Recognition of a Loop-Rich Site on a Bacterial N-Acetyltransferase

A protein surface built largely from loops poses an awkward chemical problem. Small nonpolar side chains lie among charges and exposed backbone groups, and a partner that covers them must make up for the water it displaces. The site in this case, on a bacterial N-acetyltransferase, was of that kind, and the partner was a helical minibinder of 69 residues. All structures and binding effects described here were predicted by computation, and none is an experimental finding.

Target sequence: MGELASAIRIIEADPADPAATFAASQYYAELAARFEEGFDPGIGGAVSDPSIVPPRGALLLAMIGDEAVGCGAVTFHDADTAEIKRVWTTPSVRGTGLGRRLIEELEALAAAAGATTVQLDTNRALTEAVAMYRRLGYHEVPAYNDNPYAHHWFAKSLSQSAYGRSDRGASAAWRSRDSR

Starting binder sequence: SVEGMNAKELTRLMAKALEAGNRELYRKAFRRDNELEKDPEFRKEADELAEKFAKVGINSPEYKEFLRQ

Predicted starting complex, target first:
């Protein structure tokens, strides 16, 4: 587990990259398999969301070599509020803490942009995700969107001292968006 | 000043501010962007830019040239 976890790199990715489209297809296949009502990517709204590119969003991939083993995205509703979307990990890397790492990296991007609140929604069938968000300090809030697949809406306040206290931390988070 | 910027100018400024780590400028520009959210012409142009860059990618020559201007 330690060696597997240390082999995983989290990078910013283009949504059009083959690794990104592979991760998206795996994410949607899992939703379709697990949701009681099934899943139509065209209805869910996440498939072609153009806001997952800078400057109003970002897409992260978790990579082992050239293989995508996880993903997550952040979008910004306004200067204060970010939303996390598309968090997925392949079963083979579950138990490595990768889901937590992806959320923490997306929160760091949000904080570096100055957001003070992060929101997300999820389906009740994804019990592991619900448990993870609660452990990460998210709490349930009233629905803030009309996503027909969502049953839980979560929010978390970002501490300025945890993310934005150092200019180095804020700059480093967004500078890693370059291919270096 | 951000008050006279169109969607293209604001999008570029926000992206450059993020790359420079200029959080205060990013937030100033984004607040202006949010003030214009309900302007249909502004919204259309901003959405078209986002769709284009989601399609061509952030490593594309088109995106890099957009930032240079």
């Amino acid at each position: 587990m330690g060696e597997l976890a240390s082999a995983i790199r989290i990078i910013e990715a283009d949504p059009a990259d083959p690794a990104a489209t592979f991760a998206a297809s795996q994410y949607y296949a899992e939703l379709a398999a697990r949701f009681e009502e099934g899943f139509d990517p065209g209805i869910g709204g996440a498939v072609s969301d153009p806001s997952i590119v800078p400057p109003r969003g970002a897409l992260l991939l978790a990579m082992i070599g050239d293989e995508a083993v996880g993903c997550g995205a952040v979008t910004f509703h306004d200067a204060d509020t970010a939303e996390i979307k598309r968090v997925w990990t392949t079963p083979s890397v579950r138990g490595t803490g990768l889901g937590r790492r992806l959320i923490e990296e997306l929160e760091a991007l949000a904080a570096a942009a100055g957001a003070t609140t992060v929101q997300l929604d999820t389906n009740r069938a994804l019990t592991e995700a619900v448990a993870m968000y609660r452990r990460l300090g998210y709490h349930e809030v009233p629905a803030y969107n009309d996503n027909p697949y969502a049953h839980h809406w979560f929010a978390k306040s970002l501490s300025q001292s945890a993310y934005g206290r150092s200019d180095r931390g804020a700059s480093a988070a967004w500078r890693s968006r370059d291919s270096r | 000043s951000v008050e006279g910027m169109n969607a293209k100018e604001l999008t570029r400024l926000m992206a450059k501010a993020l790359e420079a780590g200029n959080r205060e400028l990013y937030r100033k520009a984004f607040r202006r962007d949010n003030e214009l959210e309900k302007d249909p012409e502004f919204r259309k142009e901003a959405d078209e830019l986002a769709e284009k860059f989601a399609k061509v990618g952030i490593n594309s020559p088109e995106y890099k040239e957009f930032l240079r201007q």

In the starting model, the binder's first helix lay against target Pro55. Its second helix ran past target Ala113 and Gly114 and the stretch from Phe76 to Asp80, its third faced target Pro50, and the following loop met target Asp14. Each mutant was made from the working design, the best binder up to that point, and compared with it.

1. Predicted affinity for the target after N34I was reduced. Asn34, in the binder's second helix, had hydrogen-bonded to the backbone of target His77 and Ala79 while resting on Asp78. Isoleucine kept the contact with Asp78, but its hydrocarbon side chain could form no hydrogen bonds, which probably explained the loss. Asparagine was retained.

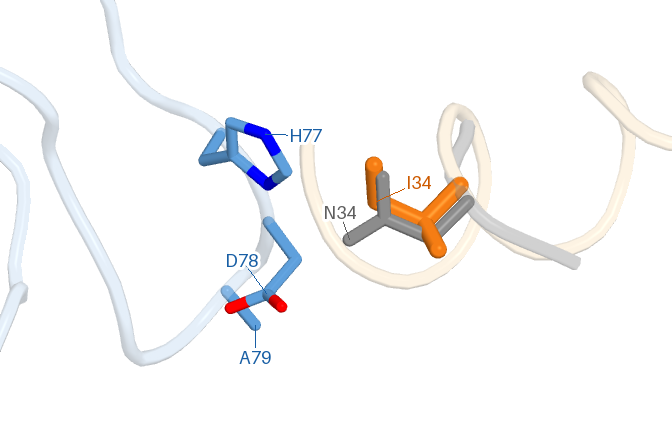
The N34I change beside target His77, Asp78 and Ala79, with the old side chain in gray, the new one in orange and target residues in blue. Here and below, any dashes link polar atoms that lie close in one sampled model; the discussion ignores those that don't recur across predictions.

2. After A15E and A20V together, the computed affinity was far lower, and both were discarded. In the binder's first helix, Ala15 had touched target Pro55, while Ala20 had no consistent partner. The mutant could not be placed reliably on the target. A carboxylate pressed against a proline ring was a plausible cause, but neither change was tested alone.

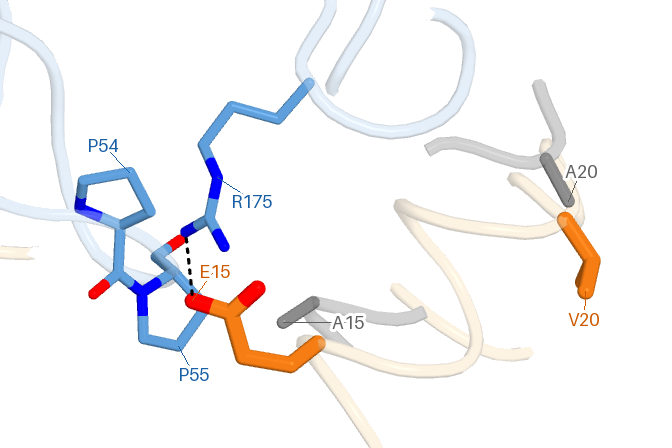
The A15E and A20V changes, with target Pro54, Pro55 and Arg175.

3. The I58E change was expected to weaken the complex greatly and was rejected. Binder Ile58, in the loop after the third helix, had rested on target Glu12 and Pro54 and made a backbone hydrogen bond to Asp14. No dependable binding geometry emerged with glutamate, which may have been repelled by the two acidic target residues and would have covered the proline poorly.

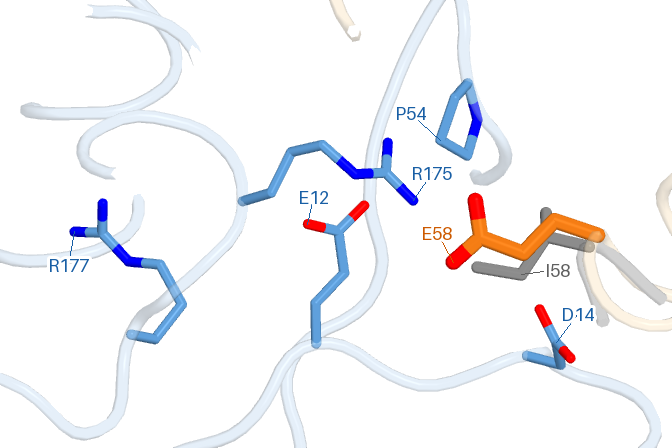
The I58E change, with target Glu12, Asp14, Pro54, Arg175 and Arg177.

4. Relative to the working design, M14I was predicted to bind worse. Binder Met14 had lain against target Pro55 from the first helix, and with isoleucine the binder's placement became uncertain. Both residues are hydrophobic, so shape may have mattered: methionine is long and flexible, whereas isoleucine branches close to the backbone. Methionine stayed.

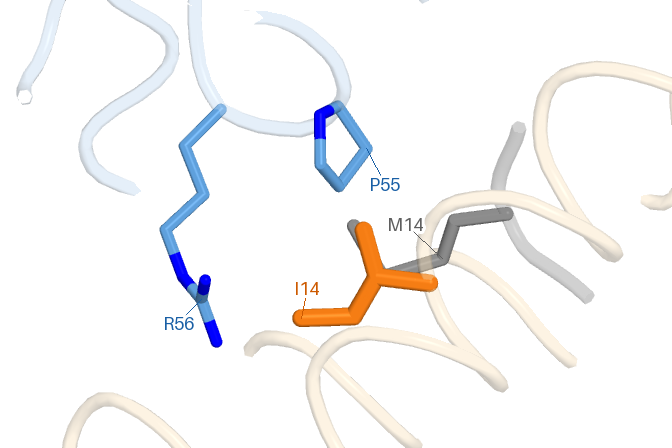
The M14I change near target Pro55 and Arg56.

5. Modelled affinity after Y26H was reduced, and tyrosine was kept. Tyr26, in the binder's second helix, had hydrogen-bonded to the backbone of target Pro55 and leaned on Ala113. Histidine bonded to the backbone of both and also touched Phe76, while binder Arg31 gained a salt bridge to target Asp80. However, binder Arg23 left target Gly114, and binder Arg27 lost its hydrogen bonds to the backbone of Ala79 and Gly114. Those losses, or the cost of burying a polar ring, may have outweighed the gains.

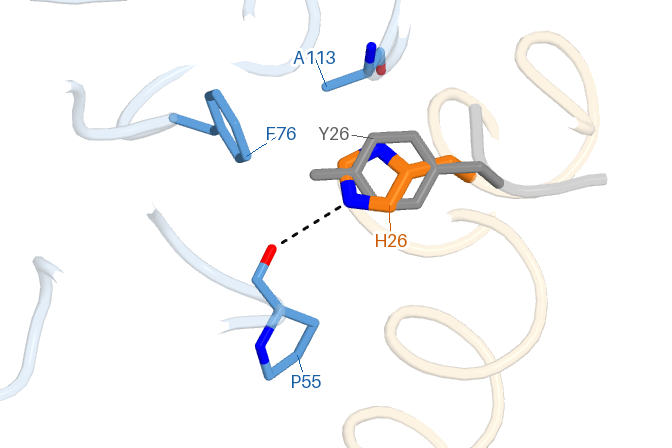
The Y26H change among target Pro55, Phe76 and Ala113.

6. After A46Q, the predicted affinity was about the same. Ala46, in the binder's third helix, had only grazed target Arg56. The longer glutamine settled against that arginine without a hydrogen bond, and the added contact apparently offered little. The change was not adopted.

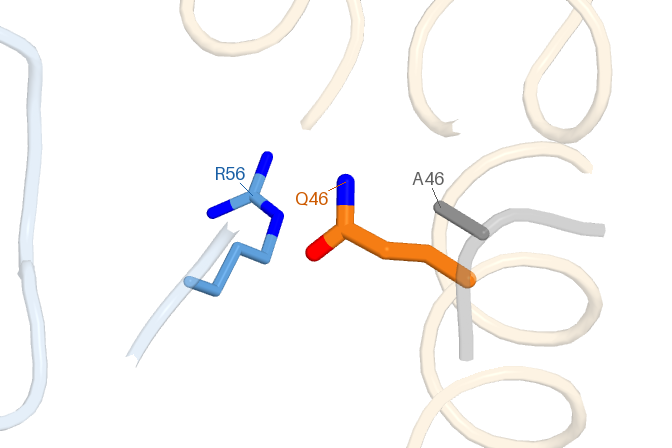
The A46Q change beside target Arg56.

7. The G57F change was expected to weaken the complex severely and was set aside. Binder Gly57, in the loop after the third helix, had been in marginal contact with target Asp14. With phenylalanine, no trustworthy model of the complex was obtained. The ring may have lacked room, or the turn may have required backbone angles that only glycine adopts easily.

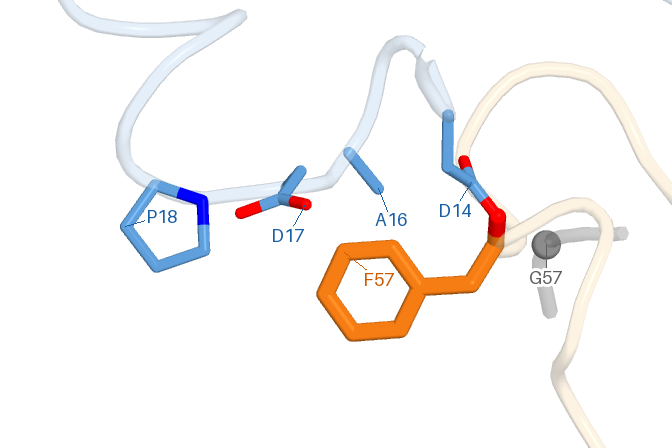
The G57F change, with target Asp14, Ala16, Asp17 and Pro18.

8. Relative to the working design, A50Y was predicted to bind better. Ala50, in the binder's third helix, had touched only target Pro50. Tyrosine lay instead across target Val53, Pro55 and Arg56, where an aromatic ring could cover nonpolar surface and the flank of the arginine. This broader fit seemed to outweigh the loss of a hydrogen bond between binder Thr11 and target Arg56. The mutant became the working design.

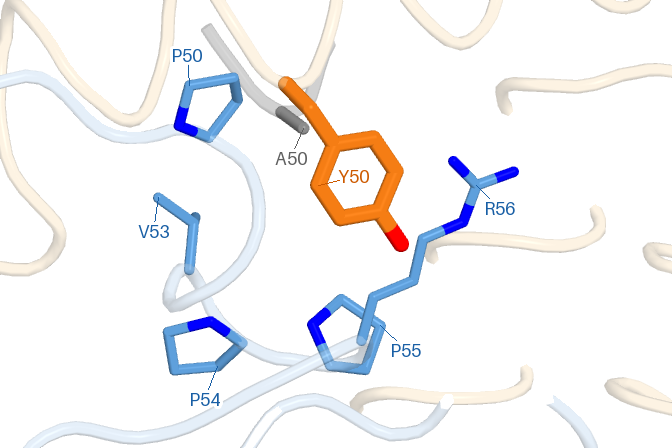
The A50Y change, with target Pro50, Val53, Pro54, Pro55 and Arg56.

9. Computed affinity after Y50F was reduced, so binder Tyr50 remained. Phenylalanine stayed on target Arg56 but no longer met Val53 or Pro55, and binder Ile58 moved from target Asp14 toward Glu12. Although no hydrogen bond had been seen for the tyrosine hydroxyl, it may have extended the ring's reach or helped to orient it.

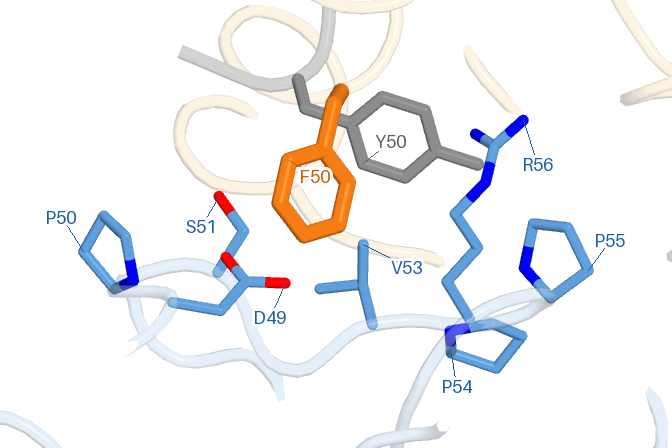
The Y50F change beside the target loop that includes Val53, Pro55 and Arg56.

10. After D33W, the modelled affinity was far lower. Asp33, in the binder's second helix, had formed a salt bridge with target Arg56, whereas tryptophan merely rested against it. Binder Glu37 took up a salt bridge to that arginine, and binder Tyr63 bonded to the backbone of target Pro54, but these apparently could not offset the lost charge pair or the added bulk. Aspartate was retained.

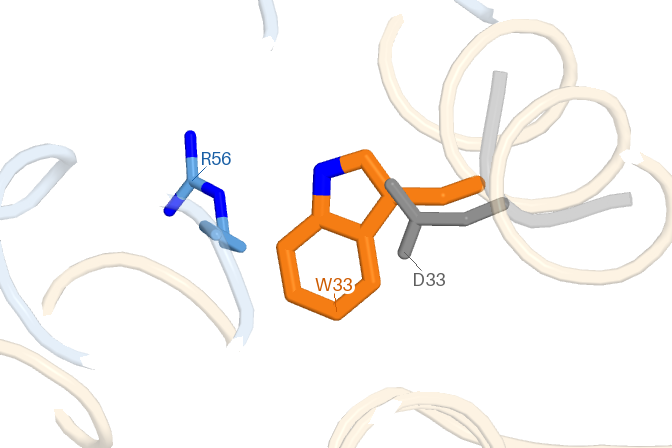
The D33W change facing target Arg56.

11. Together, R23D and V56Y were expected to weaken the complex greatly, and neither was kept. Arg23, in the binder's second helix, had touched target Gly114 and hydrogen-bonded to Gln160 and the backbone of Ala111 and Gly164. Aspartate paired instead with target Arg175. In the third helix, binder residue 56 only brushed target Ala16, whether valine or tyrosine. The binder shifted, gaining contacts through Asn34, Glu37 and Tyr50, but its Arg27 lost hold of target Asp80 and the Ala79 backbone. The charge reversal was the likelier cause, though it was not isolated.

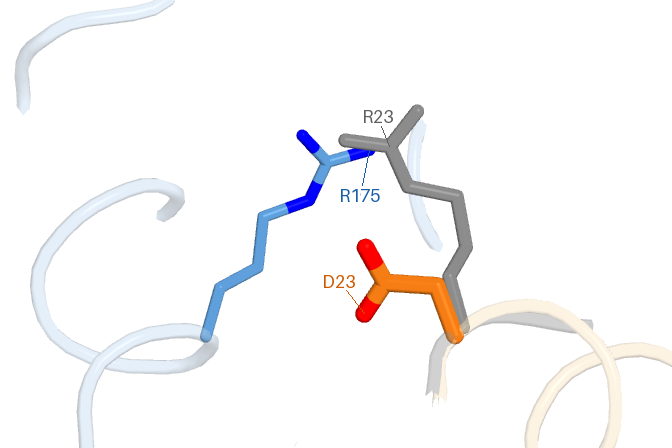
The R23D change and target Arg175, with the old binder laid onto the new pose.

12. Relative to the working design, the mutant with G21N and E51Y was predicted to bind far worse and was dropped. Binder residue 21, between the first two helices, hardly reached target Arg175 before or after. Tyr51, in the third helix, sat more fully on target Pro50 than glutamate had, and binder Tyr50 and Ile58 gained contacts with target Pro50 and Val53, respectively. These contacts did not explain the decline. Replacing a loop glycine might have strained the binder, but the changes were not separated.

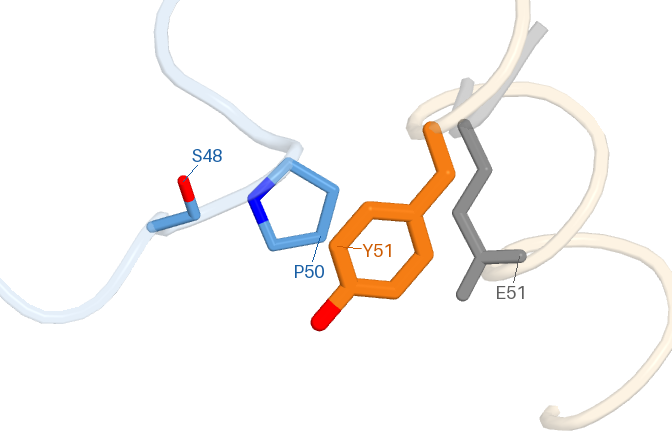
The E51Y change near target Ser48 and Pro50.

13. Predicted affinity after L18Y was reduced. Leu18, in the binder's first helix, had fitted among target Pro55, Ala113 and Trp174, but tyrosine reached only Trp174. Binder Arg27 also lost its bond to the target Ala79 backbone, while binder Glu37 and Tyr50 gained contacts with target Arg56 and Pro50, respectively. The larger ring probably did not fit the space that leucine had filled, and leucine stayed.

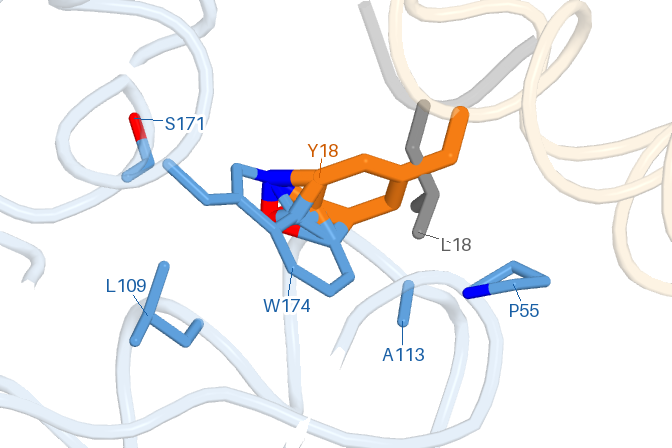
The L18Y change, with target Pro55, Leu109, Ala113, Ser171 and Trp174.

14. After G57P, the computed affinity was far lower, and glycine was kept. Binder Gly57 had skimmed target Asp14 and Ala16, and the proline mutant found no convincing position on the target. Since rigid proline and bulky phenylalanine had both fared poorly here, the loop probably relied on glycine's backbone freedom to present binder Ile58 and Asn59 to target Asp14.

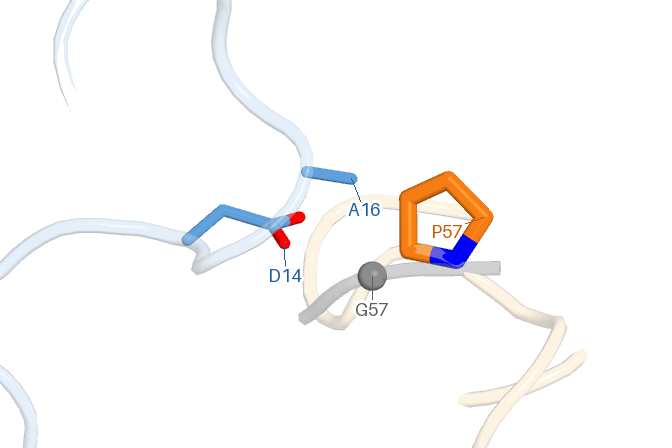
The G57P change near target Asp14 and Ala16.

15. The Y26F change was expected to strengthen the complex and was carried forward. Without the hydroxyl, binder residue 26 gave up its hydrogen bond to the target Pro55 backbone, kept Ala113 and gained Phe76. Histidine had also reached Phe76, so the advantage seemed to lie in placing a wholly nonpolar ring there. Binder Glu37 formed a salt bridge with target Arg56 as well, but that pair had also appeared in mutants predicted to bind worse.

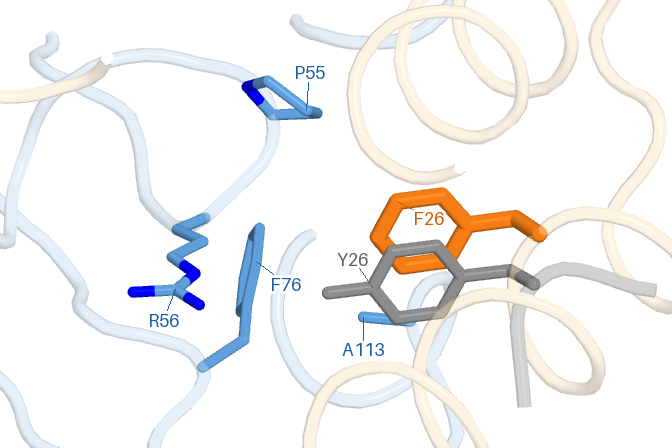
The Y26F change, with target Pro55, Arg56, Phe76 and Ala113.

16. Relative to the working design, F30L was predicted to bind better, and it was adopted. Leucine, in the binder's second helix, met the same target residues as phenylalanine had: Phe76, Asp78 and Ala79. Binder Arg23 gained a hydrogen bond to target Gln160. The unchanged partners left the reason unclear, although the smaller side chain may have let the helix seat more comfortably.

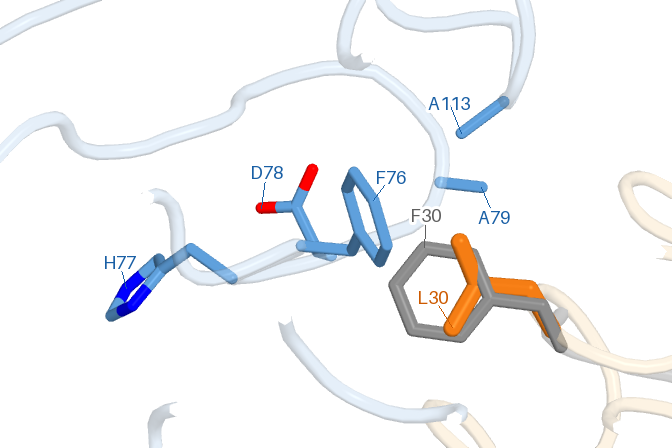
The F30L change, with target Phe76, His77, Asp78, Ala79 and Ala113.

17. Modelled affinity after A20E and R23K together was improved, and both were kept. Binder residue 20 had no stable target contact as alanine or glutamate. Binder Arg23 had touched target Ala112 and hydrogen-bonded to Gln160 and the Ala111 backbone, whereas lysine simply lay against Gly114. The contacts did not account for the gain, and neither change could be credited alone.

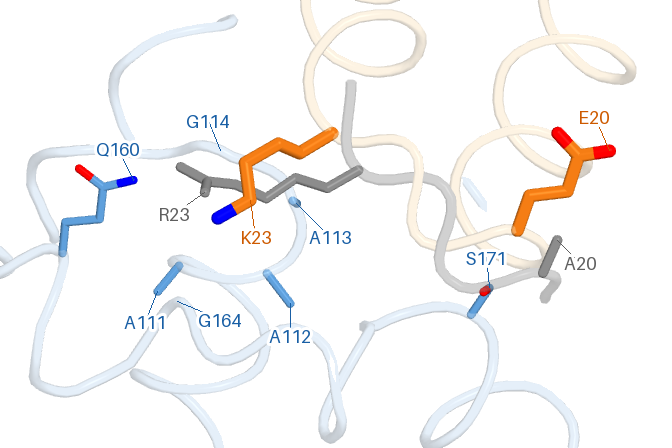
The R23K and A20E changes, with target Ala111 through Gly114, Gln160, Gly164 and Ser171.

This last mutant was the best design overall, carrying A20E, R23K, Y26F, F30L and A50Y. It was predicted to bind far better than the starting binder, and its interface was modelled with confidence.

Final binder sequence: SVEGMNAKELTRLMAKALEEGNKELFRKALRRDNELEKDPEFRKEADELYEKFAKVGINSPEYKEFLRQ

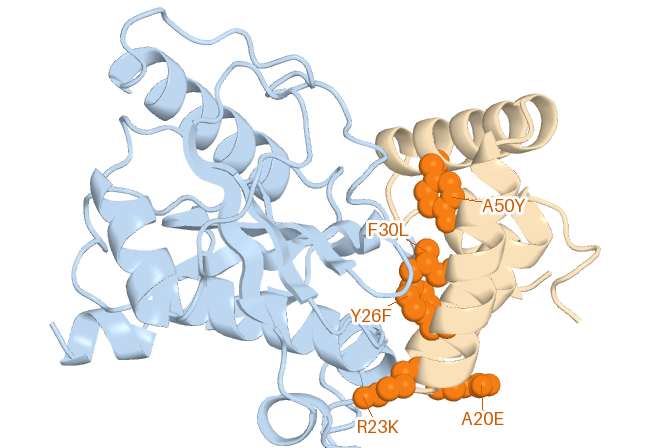
The final complex, with the target in pale blue, the binder in pale orange and the side chains that differ from the start as orange spheres.

The predictions favored a binder that enclosed target Pro55 with closely fitted side chains, namely Thr11, Met14, Ala15, Leu18 and Tyr50, with the tyrosine also spanning target Val53 and Arg56. Near target Phe76 they favored nonpolar residues, phenylalanine at binder position 26 and leucine at 30. Around these lay the preferred polar partners: binder Asp33, joined by Glu37, for target Arg56, binder Arg27 for target Asp80 and nearby backbone, and asparagine at binder position 34. Binder Gly57, Ile58 and Asn59 formed the loop that met target Asp14 and Pro54.

The predictions disfavored replacing binder Gly57, putting an acid at position 58, or placing a large ring at 18 or 33. Isoleucine at 14 or 34 and histidine at 26 also fared worse. Acids at 15 and 23 were suspect, but had been tested only alongside other changes. Overall, the models favored nonpolar side chains of matching shape, bordered by complementary charges, and extra contacts alone did not assure a better predicted complex.